Redesigning a minibinder against Helicobacter pylori RuvC

The target was RuvC from Helicobacter pylori, the crossover junction endodeoxyribonuclease that cuts Holliday junctions during DNA recombination. The site comprised an exposed strand edge, the helix beside it and a loop toward the C-terminus.

Target sequence: MRILGIDPGSRKCGYAIISHASNKLSLITAGFINITTTRLQEQILDLIEALDCLLDRYEVNEVAIEDIFFGYNPKSVIKLAQFRGALSLKILERIGNFSEYTPLQVKKALTGNGKAAKEQVAFMVKRLLNITSEIKPLDISDAIAVAITHAQRLKPR

Starting minibinder, 73 residues: EREHRRRERERLERELERAAREGDLDRAAEAQTRLVRLRGYERFVSILIFEFDENGSIGKFTPIVLERKPRKQ

Co-folded model of the target and the binder:
């Protein structure tokens, strides 16, 4: 089973696809959708075109998205929510499902501590997926962590 | 001007390859953005794809650029 994790951050939308088979997790692909436009309408079109490209390239069975956590800037939260709405629509059209996880749920799933530091989450990502490259998983760790969180919810039978 | 653009393109292509080998996604994204803008594209989205092998190592890097075109009916 292949799980797509998405972190819909402002201009870099992180993604990761993991495989969950035979009680093992492995990282298939990870990266960024890099959006350079600033108007919401253009950003939405860019996102859904890029997402279509990814979904044409890789098989995905289930999708996990990091939920919005309110910050201090209401305009940023509203814009991100609209962006997420468009993302969710495209996913439902192409895959037919998605699950949402808060940052606290992700941190707890990865480390056992909902208040864990981002570096602790990234360390656990590398360990759980046996990532041996010298890459900095902090740049992509949130999308991978969301996918792992979903996979762990599927583990118990 | 042609020679300057060619030299700058080649420099950015080397930077993109180096950043990708090092797994530095931020540097790779910046280099790709500059390359696309050097070609004169102003409205684009890019995807930086890293594929991993069974040992957890980067096996392939694929930069994709999508130029957004206006819809016409």
């Amino acid at each position: 089973m292949r799980i797509l994790g998405i972190d819909p951050g402002s201009r870099k939308c992180g993604y990761a696809i993991i495989s969950h088979a035979s009680n093992k997790l492995s990282l298939i692909t990870a990266g960024f959708i890099n959006i350079t436009t600033t108007r919401l309408q253009e950003q939405i079109l860019d996102l859904i075109e890029a997402l279509d490209c990814l979904l044409d390239r890789y098989e995905v069975n289930e999708v996990a998205i990091e939920d919005i956590f309110f910050g201090y800037n209401p305009k940023s939260v509203i814009k991100l929510a609209q962006f997420r709405g468009a993302l969710s629509l495209k996913i439902l059209e192409r895959i037919g499902n998605f699950s949402e996880y808060t940052p606290l749920q992700v941190k707890k799933a990865l480390t056992g501590n909902g208040k864990a530091a981002k570096e602790q989450v990234a360390f656990m990502v590398k360990r759980l997926l046996n990532i041996t490259s010298e890459i900095k998983p902090l740049d992509i760790s949130d999308a991978i962590a969301v996918a792992i969180t979903h996979a762990q919810r599927l583990k118990p039978r | 001007e042609r020679e300057h653009r060619r030299r700058e393109r080649e420099r950015l292509e080397r930077e993109l390859e180096r950043a990708a080998r090092e797994g530095d996604l931020d540097r790779a994204a910046e280099a790709q953005t500059r390359l696309v803008r050097l070609r004169g594209y102003e409205r684009f989205v890019s995807i930086l794809i890293f594929e991993f092998d069974e040992n957890g190592s980067i096996g392939k890097f694929t930069p994709i650029v999508l130029e957004r075109k206006p819809r016409k009916q």

All structures and outcomes here reflect how a predictive model saw the interface, and none was measured in a lab.

In the starting design, the binder's first strand, residues 43 to 52, paired with the target backbone from I28 to T36. Its second strand lay against the target helix, the loop between its strands met target T132 and S133, and its second helix reached target K12, F32, N34 and I140. Each trial was compared with the best design so far, called the template.

Trial 1 made the replacements V45K and S46T in the first strand and ranked worse. Valine had rested against target I35, D46 and A50. Lysine formed salt bridges with target D46 and E49 but left I35 and A50, while threonine kept the backbone bond to target N34. The charge pairs may have been poor compensation for a snug nonpolar fit. The starting design remained the template.

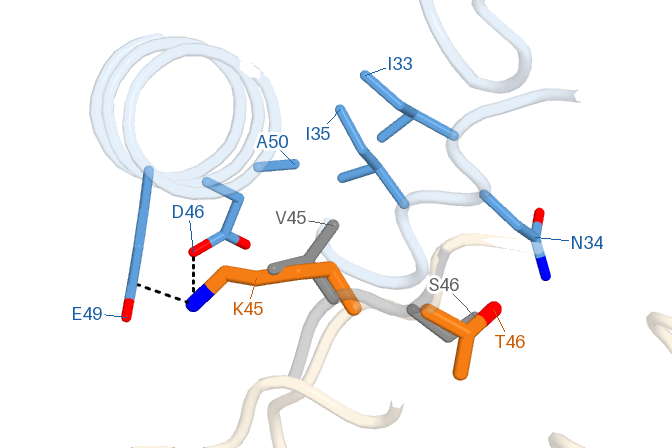
V45K and S46T near target N34, I35, D46, E49 and A50, with old side chains gray, new ones orange and target residues blue. In every panel, a dashed line is a polar contact in that particular model; the description keeps to bonds found in a majority of the models.

Trial 2 combined V45N with G56S, in the loop between the strands, and gave a far poorer predicted binder. The model could not place it reliably, so there were no new contacts to interpret. Asparagine may have suited valine's partly nonpolar seat badly, or serine may have strained a turn where glycine's backbone had bonded to target T132 and S133. Neither was kept.

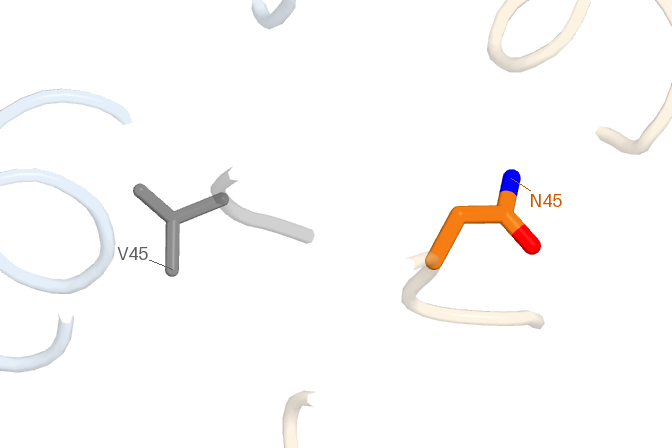
V45N, with the old binder laid onto the new pose and no target residue close enough to draw.

In trial 3, G23Y before the second helix and I47M in the first strand were together predicted to be harmful. Tyrosine gained a hydrogen bond to target S133. Methionine still met target A50 and C53 but exchanged L54 for I33, and binder V45 lost target I35. A flexible chain may have fitted the helix face less well than branched isoleucine, though the loss of glycine could also have mattered. The template stood.

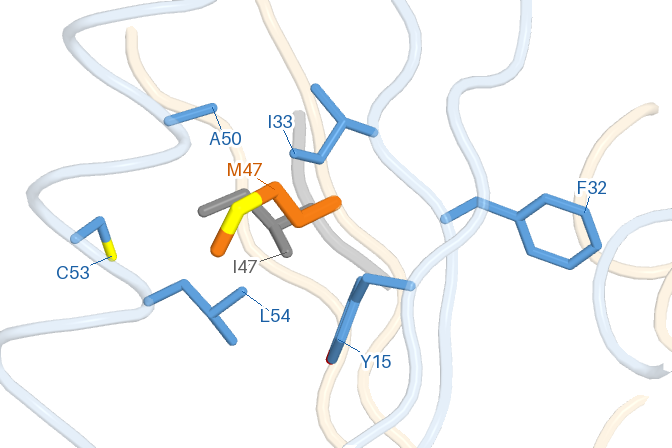
I47M among target Y15, I33, A50, C53 and L54.

Trial 4 introduced L48I in the first strand and R71I in the C-terminal tail, and ranked slightly better. Binder I48 retained the backbone pairing with target F32 and also leaned against that residue. Arginine 71 had found no lasting partner, whereas isoleucine settled against target Q41, E42 and L45, plausibly tethering the tail on their nonpolar carbons. Both replacements entered the template.

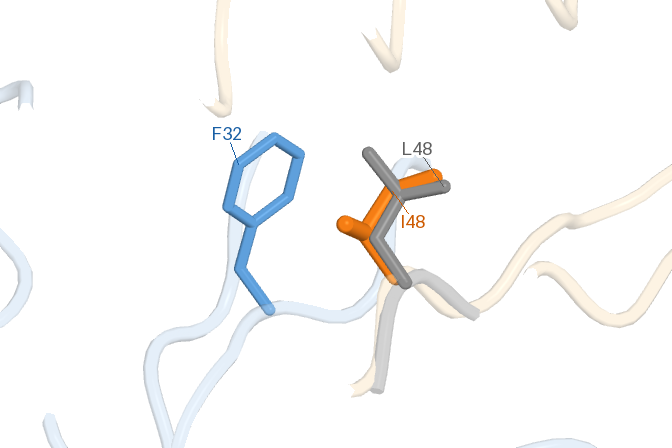
L48I beside target F32.

With I64P in the second strand and I71K in the tail, the design of trial 5 was far less likely to bind, by the model. Position 64 let go of target C53 and R57, and position 71 of target Q41, E42 and L45. Even the distant salt bridge from binder D26 to target K12 disappeared. Proline lacks an amide hydrogen and may have distorted the strand while lysine released the tail. Both were dropped.

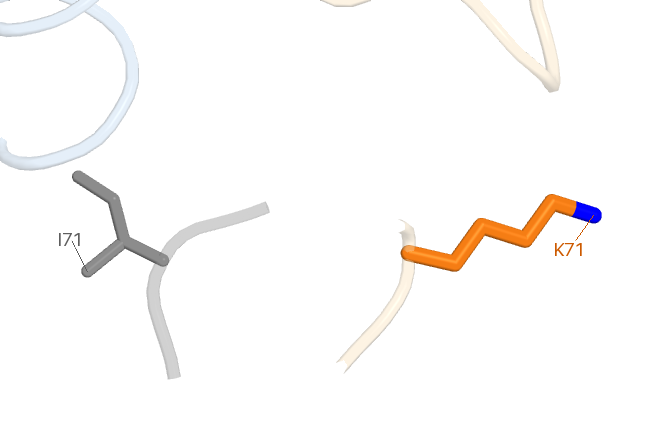
I71K, with the old binder superimposed on the new pose and no target residue within drawing range.

Trial 6, S46A in the first strand with N55F in the following loop, ranked worse. The backbone bonds from these positions to target N34 and T132 survived, and the phenyl ring found no partner. The local contacts did not explain the decline, although an exposed ring or the missing hydroxyl could have contributed. The template was unchanged.

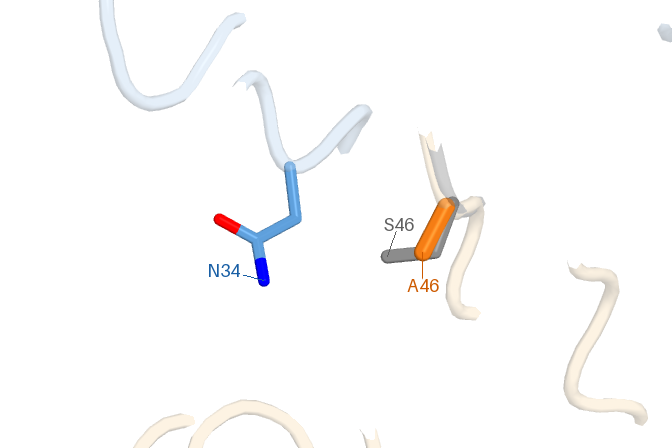
S46A beside target N34.

Trial 7 tested S46T alone and produced a better predicted binder. Threonine kept the backbone pairing with target N34 and added a side-chain hydrogen bond to it. Its branched shape also favors strands, which may have steadied the paired edge. This result pointed to V45K as the likely liability in trial 1, although the template had since changed. S46T was carried forward.

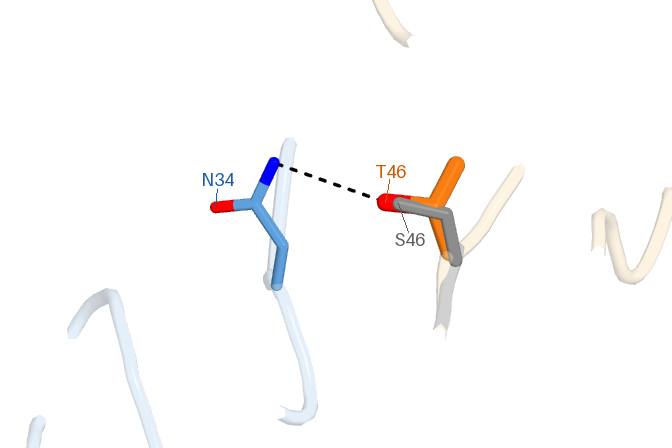
S46T beside target N34.

Trial 8 paired F50A in the first strand with R68F in the second, and the combination was predicted to be helpful. Position 50 had held target T29 and A30 through its backbone, which alanine did too. At 68, phenylalanine gave up arginine's salt bridges to target D46 and E49 but stayed against both. Covering these acidic side chains may have been worth more than pairing with their exposed charges, though neither replacement was tested alone. Both joined the template.

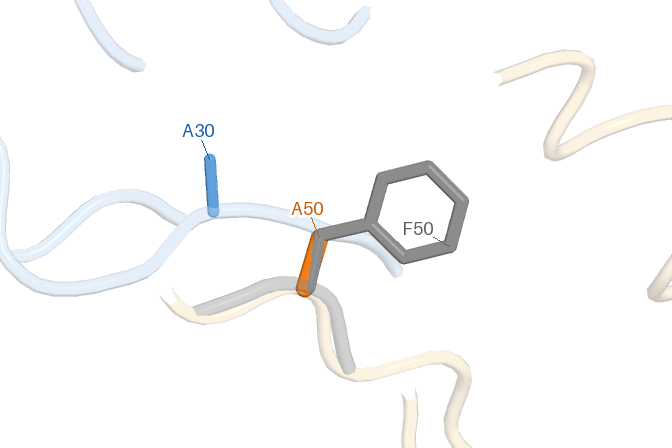
F50A next to target A30.

In trial 9, V36T in the second helix and L66I in the second strand ranked slightly better. Binder position 36 had no persistent contact before or after. Position 66 kept target E49 and shifted from target A50 to C53, and isoleucine's preference for strands may have helped. Binder T46 lost its side-chain bond to target N34, suggesting that this bond was dispensable. Both replacements were retained.

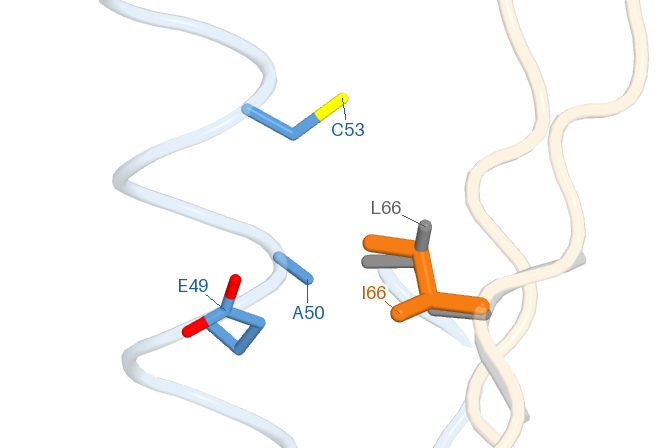
L66I with target E49, A50 and C53.

Trial 10 placed F44Q in the first strand and F68K in the second, leaving the design less likely to bind, by the model. Glutamine preserved the backbone bond to target T36 but lost the ring's contact with it. Lysine restored salt bridges to target D46 and E49 yet lay closely against only D46. As in trial 1, new charge pairs apparently failed to offset lost packing, and the template kept both phenylalanines.

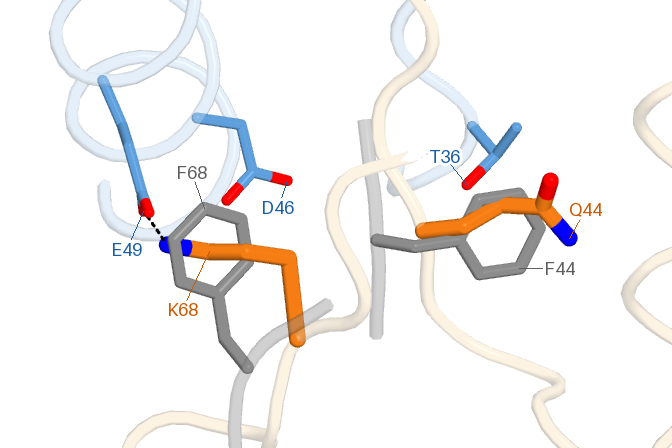
F68K and F44Q with target T36, D46 and E49.

Trial 11, T33Y in the second helix and P70N in the tail, ranked about the same. Tyrosine traded threonine's hydrogen bond to target N34 for a place against target T36, while binder F44 lost its hold there. Proline had only grazed target E42, and asparagine engaged nothing consistently. The gains and losses may have cancelled, and neither replacement was adopted.

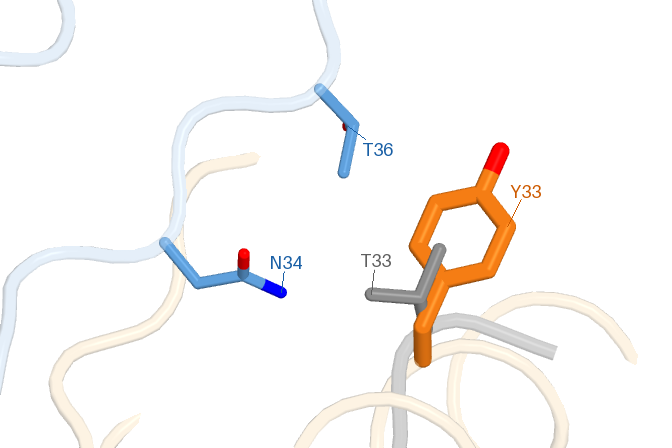
T33Y near target N34 and T36.

The first-strand replacements of trial 12, F44V and E51L, gave a far poorer predicted binder. Valine maintained the contacts with target T36. Glutamate had lain against target Y58 and hydrogen-bonded to it, but leucine, which has no polar side-chain group, only brushed target I28, T29 and Y58. Binder residues 23 to 25 also lost contacts with target K136. Position 51 therefore seemed the likelier cause, without being isolated. Both were discarded.

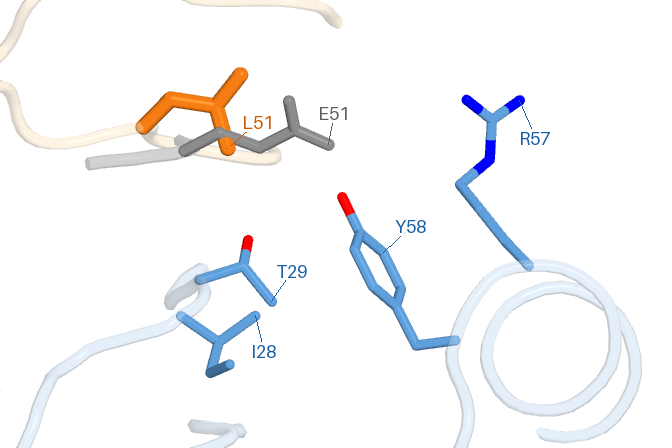
E51L among target I28, T29, R57 and Y58.

Trial 13 made A50T and F52W at the end of the first strand and was predicted to be harmless, with no clear gain. Threonine left the backbone bonds at 50 intact. Tryptophan stayed against target L27 and A30, reached I131 and hydrogen-bonded to S133, but gave up T29, I135 and the backbone pairing with I28. The pocket seemed to accept either aromatic ring. The template did not change.

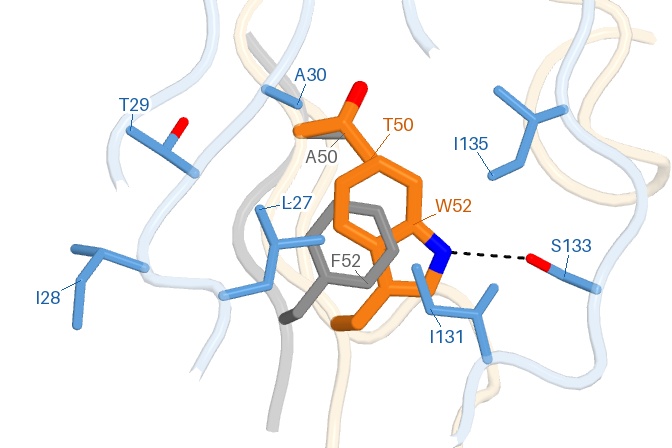
F52W and A50T with target L27, T29, A30, I131, S133 and I135.

In trial 14, R37K in the second helix and G56Y in the loop between the strands ranked far worse. Lysine lost only a glancing contact with target T36. Tyrosine reached target N130 and kept a backbone bond to T132, but glycine's pairing with target S133 was gone, and binder F44 parted from target T36. Together with trial 2, this suggested that the turn relied on backbone angles most accessible to glycine. Neither was kept.

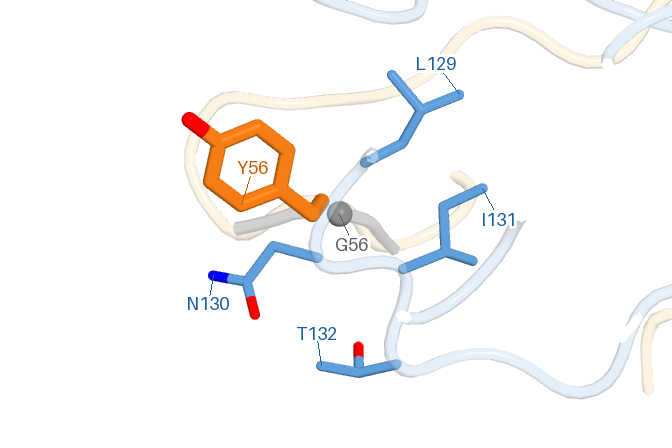
G56Y beside target L129, N130, I131 and T132.

Trial 15 combined G23M, before the second helix, with E51H in the first strand, and the pair was predicted to be harmful. Methionine lost glycine's backbone bond to target K136 and merely skimmed that loop. Histidine did not reproduce glutamate's hold on target Y58. Either loss could have accounted for the result, and both positions had been altered in earlier setbacks. The template stood.

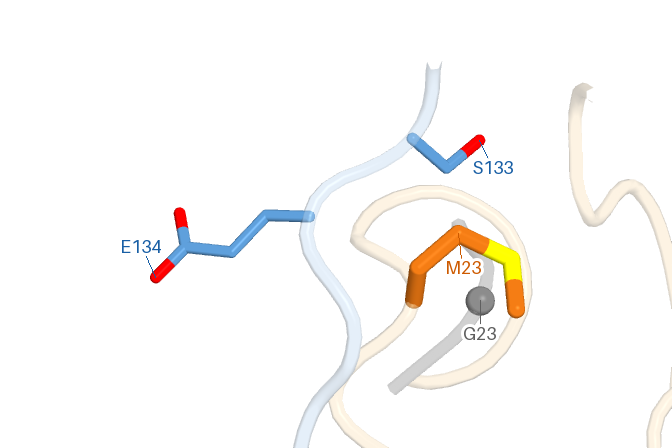
G23M near target S133 and E134.

Trial 16 restored the first strand's leucine with I48L and added K69E in the tail, making the design more likely to bind, by the model. Leucine met target F32 through backbone and side chain, as isoleucine had, and position 69 had no stable partner in either form. The contacts did not explain the gain, but it cast doubt on L48I as the helpful part of trial 4. Both replacements entered the template.

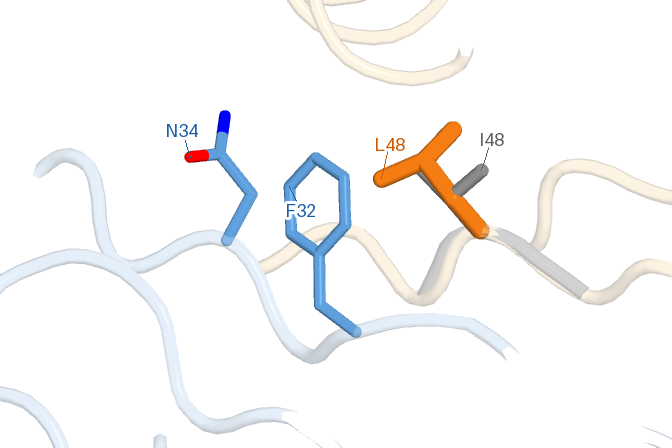
I48L with target F32 and N34.

Trial 17, H4W in the first helix and R39A in the second, ranked about level with the template. Neither binder position engaged the target consistently before or after, which probably explained why such different side chains were tolerated. They were not carried forward.

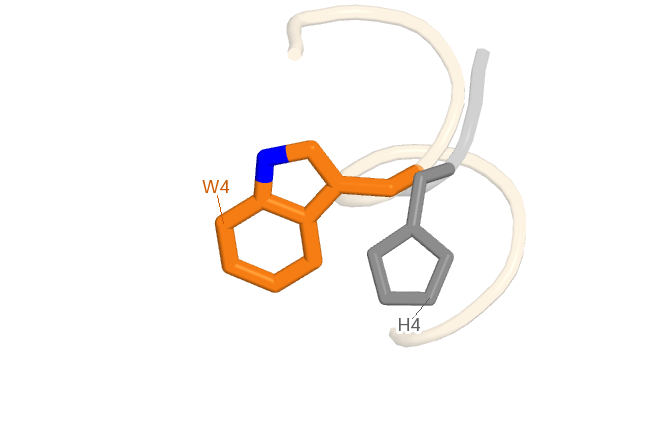
H4W, with no target residue near enough to be drawn.

The best design overall was the template from trial 16, which differed from the start by V36T, S46T, F50A, L66I, R68F, K69E and R71I. It ranked far better than the starting design, and its interface was predicted with confidence.

Final sequence: EREHRRRERERLERELERAAREGDLDRAAEAQTRLTRLRGYERFVTILIAEFDENGSIGKFTPIVIEFEPIKQ

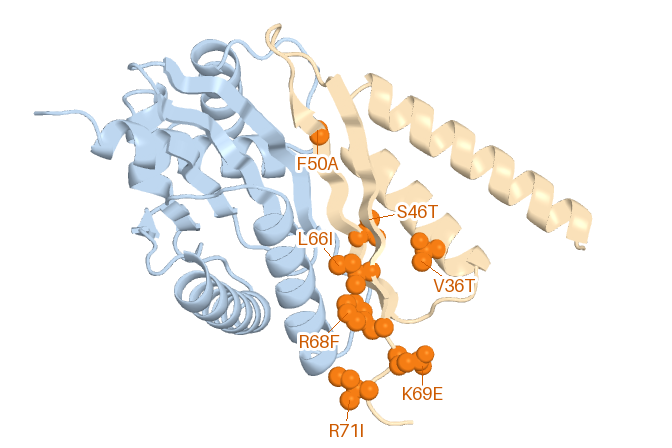
The whole final complex, with the target pale blue, the binder pale orange and side chains that differ from the start as orange spheres.

The predictions favored a binder strand paired along target I28 to T36, with compact nonpolar side chains facing the neighboring helix. Binder V45, I47 and I49 covered target A50, C53, L54 and Y58, supported by I64 and I66 on the second strand. Threonine was preferred to serine at binder position 46, the only gain traced to a single replacement. The better designs also had glutamate at 51 for target Y58 and an aromatic ring at 52 near target L27, while alanine sufficed at 50, where the backbone did the work.

Around that core, the model favored binder F44 against target T36, F68 over target D46 and E49, and I71 beside target Q41 and E42. Glycines at binder positions 23 and 56 held the target loop through backbone bonds to K136, T132 and S133. The changes to avoid, all inferred from paired replacements, were substituting those glycines, putting a polar residue at 45, methionine at 47 or proline at 64, removing the glutamate at 51, and exchanging nonpolar contacts for lysine, even where acidic target residues offered salt bridges.